# Designing a minibinder for the ribonuclease P protein

An arginine on a beta strand, with valines and a proline nearby, marks this site on the ribonuclease P protein component from Actinomycetota.

Target sequence: MLARAHRMRDGDAFRHTMRRGTKGVAPTLVVHAVTAPEPADSSVGFVVSKAVGSAVDRNRVKRRLRHLMRDRIDDLQDPTWVVVRALPPAAQAPSSSLSRDLDRAMTRALNGRRR

Starting minibinder, 83 residues: MSEEEAKEVVRLYVEKARESLKKAREILESGENVMDFLADLVLEMAEAMEEIIKKNPKLKKEMLKYWLEFFKGVMEILEKQEQ

A model of the two together, with the target as the first chain:
């Protein structure tokens, strides 16, 4: 939903999700997911490795991933904190590869959480 | 930082990747779920690559090559587990 932006802004939420969340891996990115600790809406944060490149390169990767996550966050059944960490290959990946990788990594992270 | 030191750091990275993938295959073969081990490994190897590139920017292309080779091994293991 365009009207319900779920952008993670809290540094503690980032740290909690990356430390306590279950993980799903793909060639260009890793997804961390954890059930939101309180009755909060789902939120998504993005971390881009400095090895990806310059600040311009990192911001471009972040924008591409943010775009891809807009439609996916509404599909989460339970309130979830999600962090998407871009790995260095993300800078050279076509959008189709990022989309596929995000879907696979999301599925892997969410399935690990329910186990 | 000498050229010899850079070569040694890269060699240790490649060796760590190979040893860790061997352990991941052993976990897979034992019938255990390998996802948590692989996820932690991927993050550890990504952080190591980032640190090497930060200290030695000239190595970026070479490190990305080794990353892709490493991740090909990760994908083979993930695909086997998911079947």

Every structure and outcome here is computed, not measured. The binder meets the target with helices 2 and 3. Each mutant carries one or more swaps and is compared with the reference, the best design so far. Residues belong to the binder unless labelled as the target's.

## Mutant 1

Problem: What does Leu43Ser + Glu50Val + Glu82Leu do?

Solution: It is predicted to weaken binding sharply, leaving no reliable pose. In the reference, Leu43 rests against target Lys23, Val30 and Arg85, while Glu50 and Glu82 form salt bridges with target Arg85 and Arg108, respectively. Losing either packing or charge could be responsible.

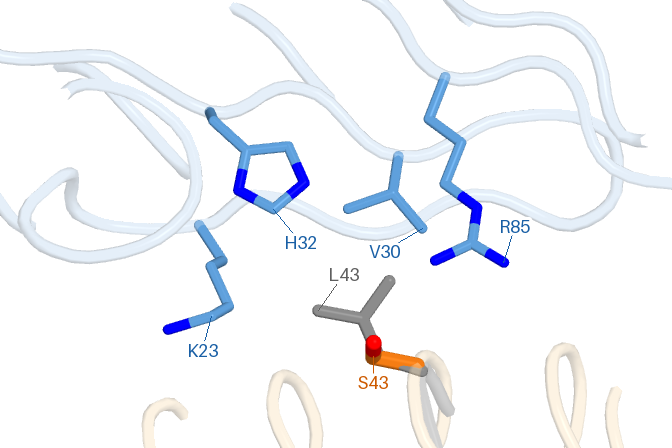
Leu43Ser overlaid on the reference pose, with the old side chain gray, the new one orange, and target Lys23, Val30, His32 and Arg85 blue. Each close-up shows one of several predicted models, with close polar atoms joined by dashes; only those that persist from model to model count as bonds in the text.

## Mutant 2

Problem: How does Leu43Ile + Glu50Leu + Met75Phe fare?

Solution: The modelled interaction gets much weaker, and the binder's placement becomes uncertain. Position 43 stays hydrophobic, but position 50 loses its charge, and a rigid ring replaces the methionine lying against target Pro27. These effects cannot be separated.

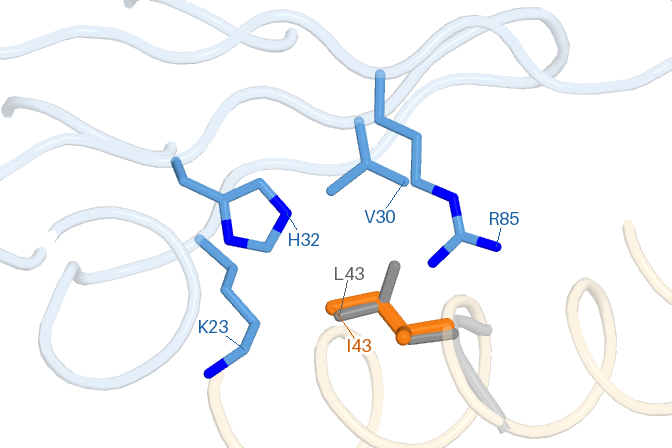
Leu43Ile overlaid on the reference pose, near target Lys23, Val30, His32 and Arg85.

## Mutant 3

Problem: What follows from Met49Phe + Ile53Met + Glu82Arg?

Solution: The set is computed to be unfavorable, with no dependable pose. Phenylalanine may fit poorly where Met49 meets target Pro88, or Arg82 may repel target Arg108, the glutamate's former partner.

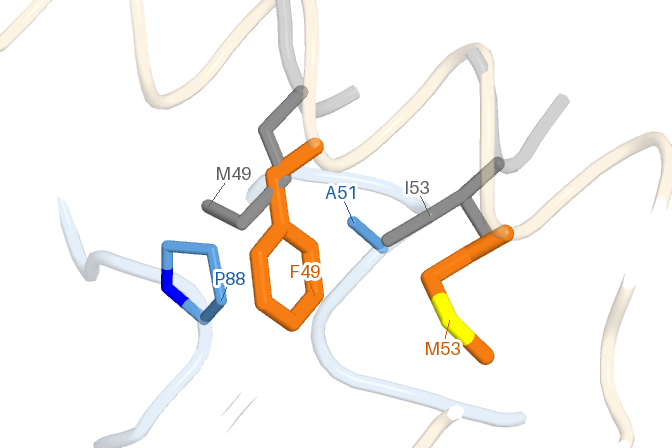
Met49Phe + Ile53Met beside target Ala51 and Pro88.

## Mutant 4

Problem: What does Glu50Met do alone?

Solution: It is predicted to diminish binding greatly, and no convincing pose remains. Glu50, on helix 2, hydrogen-bonds to target Ser49 and pairs with target Arg85. Methionine has a similar length but no carboxylate, which suggests that these polar contacts anchor the binder.

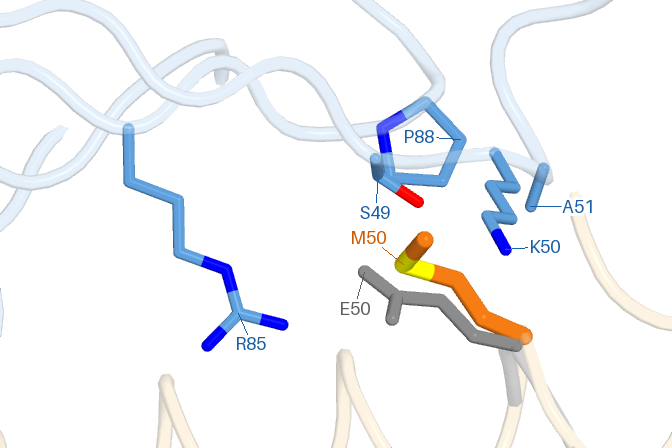
Glu50Met overlaid on the reference pose, near target Ser49, Ala51 and Arg85.

## Mutant 5

Problem: How does the loop swap Asn33Asp compare?

Solution: Predicted binding is about the same, so the reference stays. Either side chain only grazes target Arg115, and the added charge forms no salt bridge. Elsewhere, Leu43 loses contact with target Lys23.

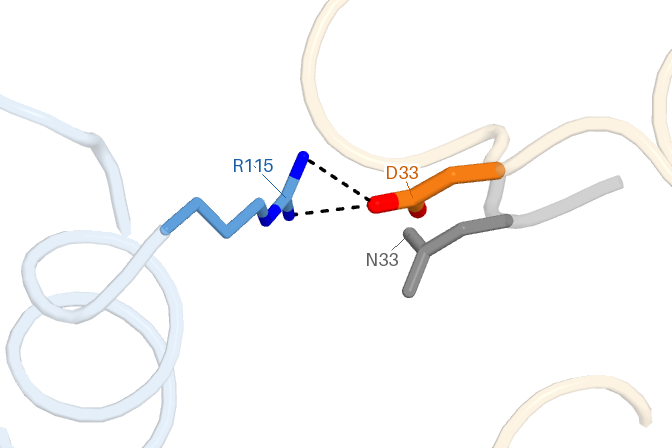
Asn33Asp beside target Arg115.

## Mutant 6

Problem: What happens with Ala39Arg + Leu43Met + Glu47Gln?

Solution: The modelled interaction gets far weaker, with no trustworthy pose. Ala39 lies against target Lys23, where arginine would bring like charges together, and glutamine cannot keep Glu47's salt bridge to target Arg85. Either may contribute, as may the reshaped position 43.

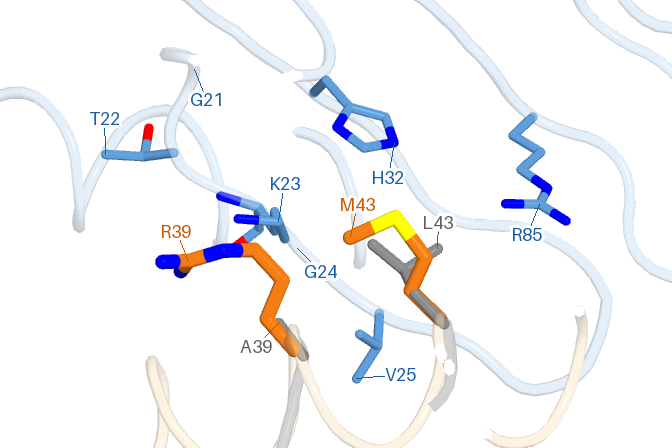
Ala39Arg + Leu43Met overlaid on the reference pose, near target Lys23, Val25 and Arg85.

## Mutant 7

Problem: What is the effect of Phe71Met, on helix 3?

Solution: It is predicted to strengthen binding and becomes the reference. The ring covers target Val25, Ala26 and Pro27; methionine keeps only the proline contact, while Met75 gains target Ala26. A flexible chain may let the helix settle more comfortably.

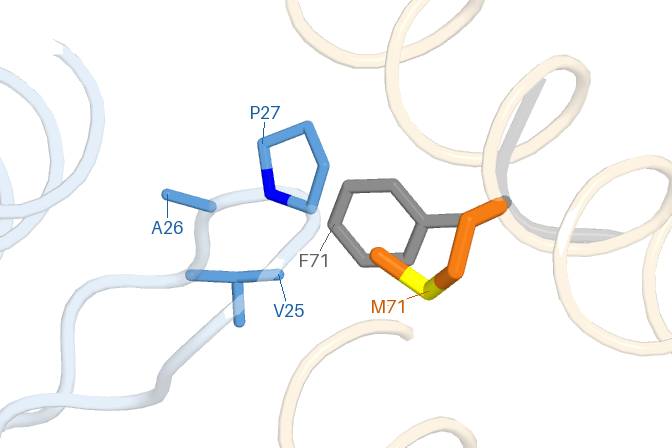
Phe71Met beside target Val25, Ala26 and Pro27.

## Mutant 8

Problem: How does Ala39Met + Lys54Glu + Met75Glu fare?

Solution: It is predicted to boost binding greatly, and all three swaps carry forward. Met39 extends beyond alanine's contact with target Lys23 to target Gly24 and Val25. Lys54 has no steady partner, whereas Glu54 hydrogen-bonds to target Ser49 and touches target Lys50 and Ala51. Glu75 trades packing at target Ala26 and Pro27 for salt bridges to target Arg104 and Arg108.

Nearby, Ala46 gains target Leu87 and Leu43 loses target Val30. Acids plausibly suit this basic surface, but no single swap can take the credit.

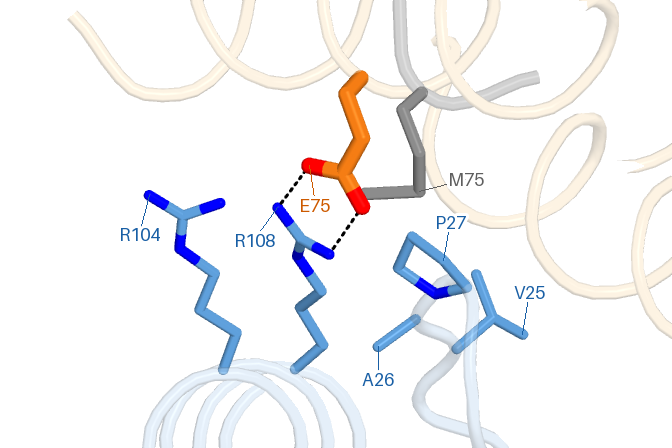
Met75Glu among target Ala26, Pro27, Arg104 and Arg108.

## Mutant 9

Problem: What does Leu68Tyr do?

Solution: It is computed to be roughly neutral and is not kept. Tyrosine sits against target Pro27 and Pro89, which leucine merely brushes, so extra contact need not bring a gain.

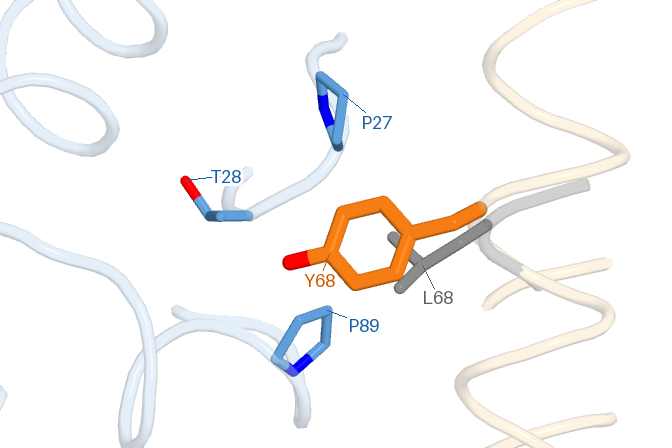
Leu68Tyr beside target Pro27, Thr28 and Pro89.

## Mutant 10

Problem: What comes of Ile53Val + Glu75Asp + Glu82Leu?

Solution: The set is predicted to weaken binding severely. Val53 keeps target Ala51 but loses target Pro88. Asp75 pairs with target Arg108 but no longer with target Arg104, and Leu82 gives up the bridge to target Arg108. Shorter reach and lost charge are both plausible causes.

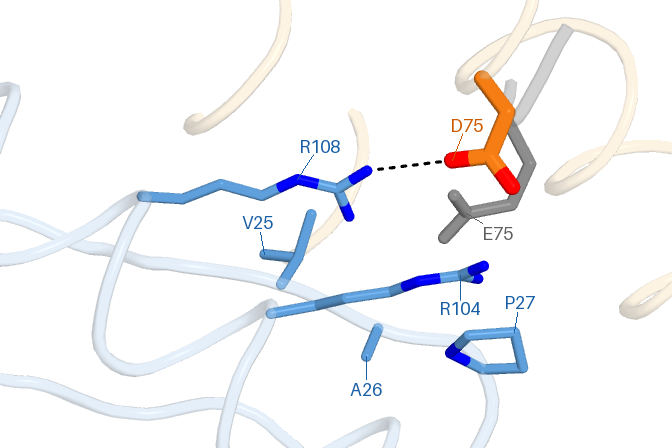
Glu75Asp near target Pro27, Arg104 and Arg108.

## Mutant 11

Problem: How does Asp40Asn compare?

Solution: The modelled interaction holds about steady, and the reference stands. A salt bridge with target Lys23 dwindles to a glancing touch, suggesting that this pair contributes little.

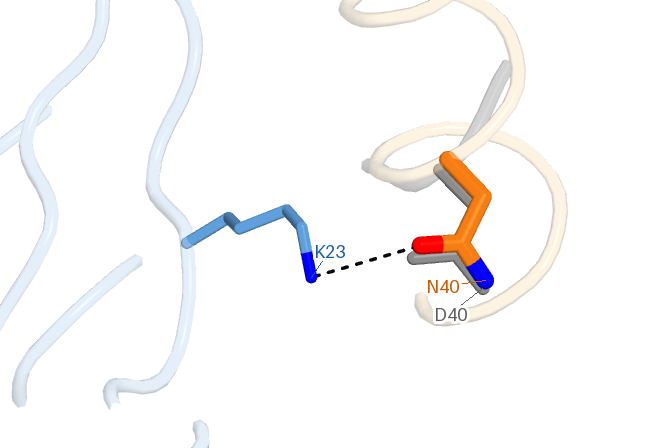
Asp40Asn beside target Lys23.

## Mutant 12

Problem: What happens with Met39Glu + Val42Leu + Glu47Trp?

Solution: It is predicted to diminish binding. Position 39 leaves target Lys23, Gly24 and Val25 to pair with target Arg115, while position 42 still meets target Val25. Trp47 only skims target Arg85, where glutamate forms a salt bridge. New charge pairs, including Glu79 with target Arg104, apparently fail to compensate.

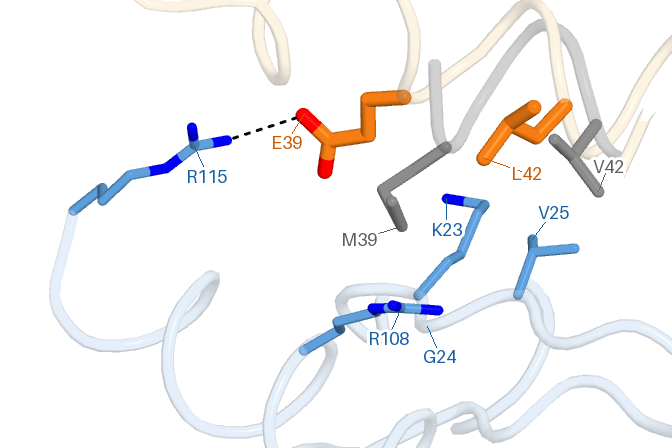
Met39Glu + Val42Leu near target Lys23, Val25 and Arg115.

## Mutant 13

Problem: What follows from Glu50Tyr + Glu75Arg + Leu78Met?

Solution: The combination is computed to be highly unfavorable, and the binder cannot be placed reliably. Tyrosine removes the acid facing target Arg85, and Arg75 probably repels target Arg104 and Arg108. The effect of replacing Leu78, which leans on target Arg108, is unresolved.

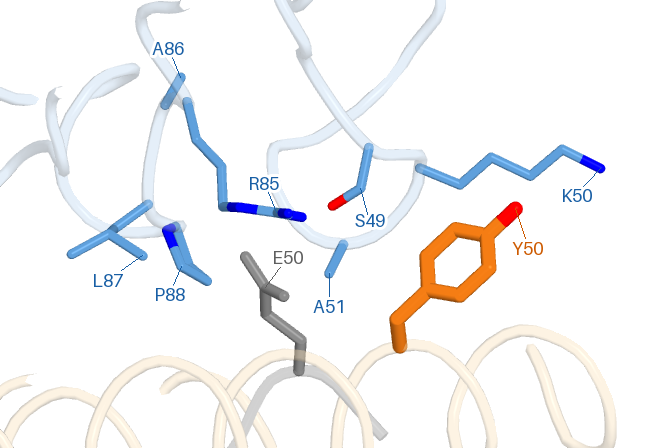
Glu50Tyr near target Ser49, Ala51, Arg85 and Pro88.

## Mutant 14

Problem: What is the effect of Glu62Leu?

Solution: Predicted binding hardly moves, and the swap is dropped. Neither side chain at this helix 3 position makes lasting contact with the target.

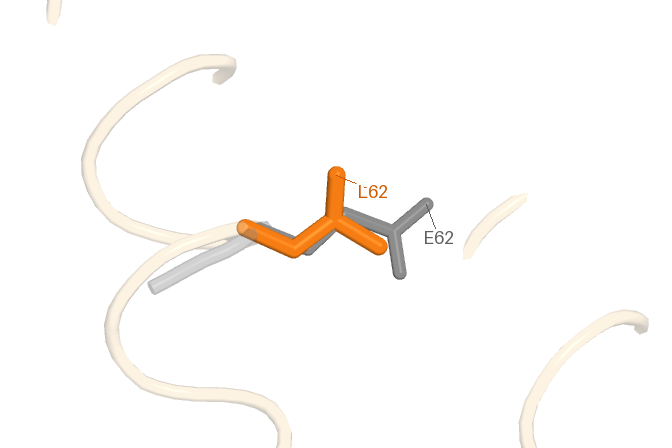
Glu62Leu, with no target residue close enough to draw.

## Mutant 15

Problem: How does Leu43Tyr + Ile53Met + Leu78Asp fare?

Solution: The modelled interaction gets much weaker. Tyr43 keeps target Lys23 and adds target Val25, Val30 and His32, and Asp78 replaces packing with salt bridges to target Arg104 and Arg108. However, Met39 loses target Lys23, and positions 50, 53 and 54 all lose target Ala51. The bulky ring may displace helix 2, though it is not tested alone.

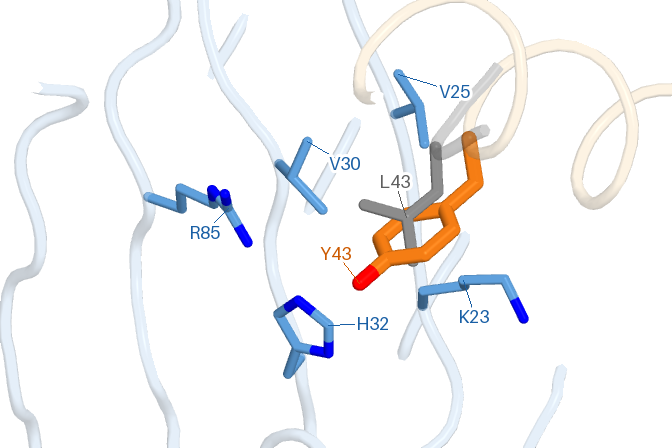
Leu43Tyr among target Lys23, Val25, Val30 and His32.

## Mutant 16

Problem: What does Val42Ile do?

Solution: It is predicted to weaken binding sharply. Both side chains sit against target Val25, so the contacts do not explain the drop. Perhaps the extra carbon fits poorly.

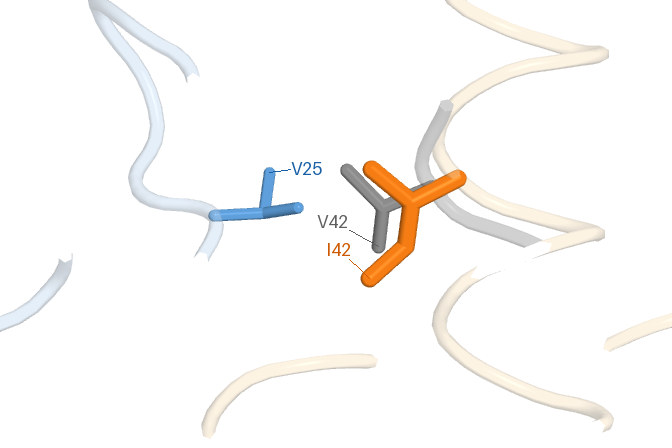
Val42Ile beside target Val25.

## Mutant 17

Problem: What comes of Ala6Glu + Tyr13Trp + Leu43Val?

Solution: The set is computed to be favorable and becomes the reference. Val43 keeps leucine's contact with target Lys23 and adds target Val30, while Glu47 gains packing against target Arg85. The smaller side chain may seat helix 2 better. The two helix 1 swaps make no steady target contact but could act through the fold.

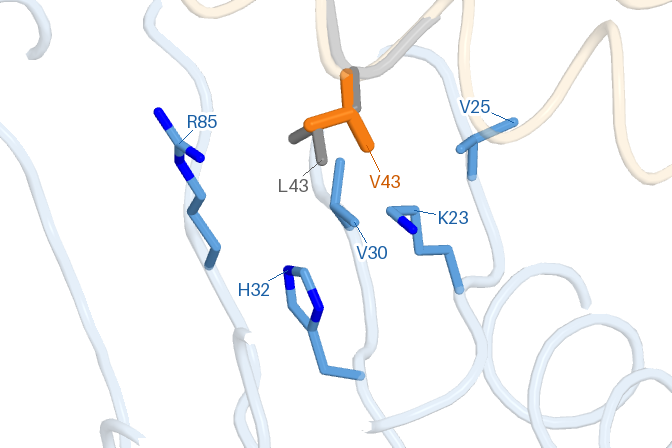
Leu43Val near target Lys23, Val30 and Arg85.

## What this target wants

The best design is mutant 17, predicted to bind far more strongly than the start. It carries Ala6Glu + Tyr13Trp + Ala39Met + Leu43Val + Lys54Glu + Phe71Met + Met75Glu.

Final sequence: MSEEEEKEVVRLWVEKARESLKKAREILESGENVMDFLMDLVVEMAEAMEEIIEKNPKLKKEMLKYWLEFMKGVEEILEKQEQ

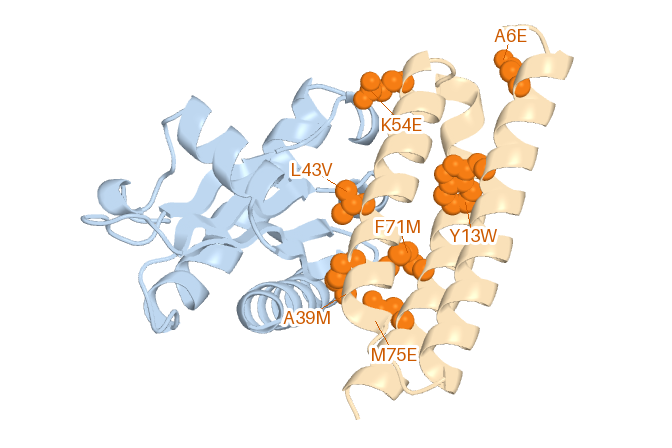
The final complex, with the target pale blue, the binder pale orange and side chains that differ from the start as orange spheres.

The predictions favor well-placed glutamates. The clearest case is Glu50, facing target Ser49 and Arg85. Evidence from combined swaps also supports Glu47 at target Arg85, Glu54 beside target Lys50, Glu75 at target Arg104 and Arg108, and Glu82 at target Arg108.

Among these charges, they favor compact or flexible hydrophobic side chains: Met39, Val42 and Val43 along the target's strands, Ile53 against target Ala51 and Pro88, and Met71 at target Pro27. Positions 33, 40, 62 and 68 tolerate the swaps tried.

The predictions argue against removing Glu50's charge or enlarging Val42 and, less certainly, against shortening Glu75, putting a ring at position 43, or pointing arginines at the target's basic residues.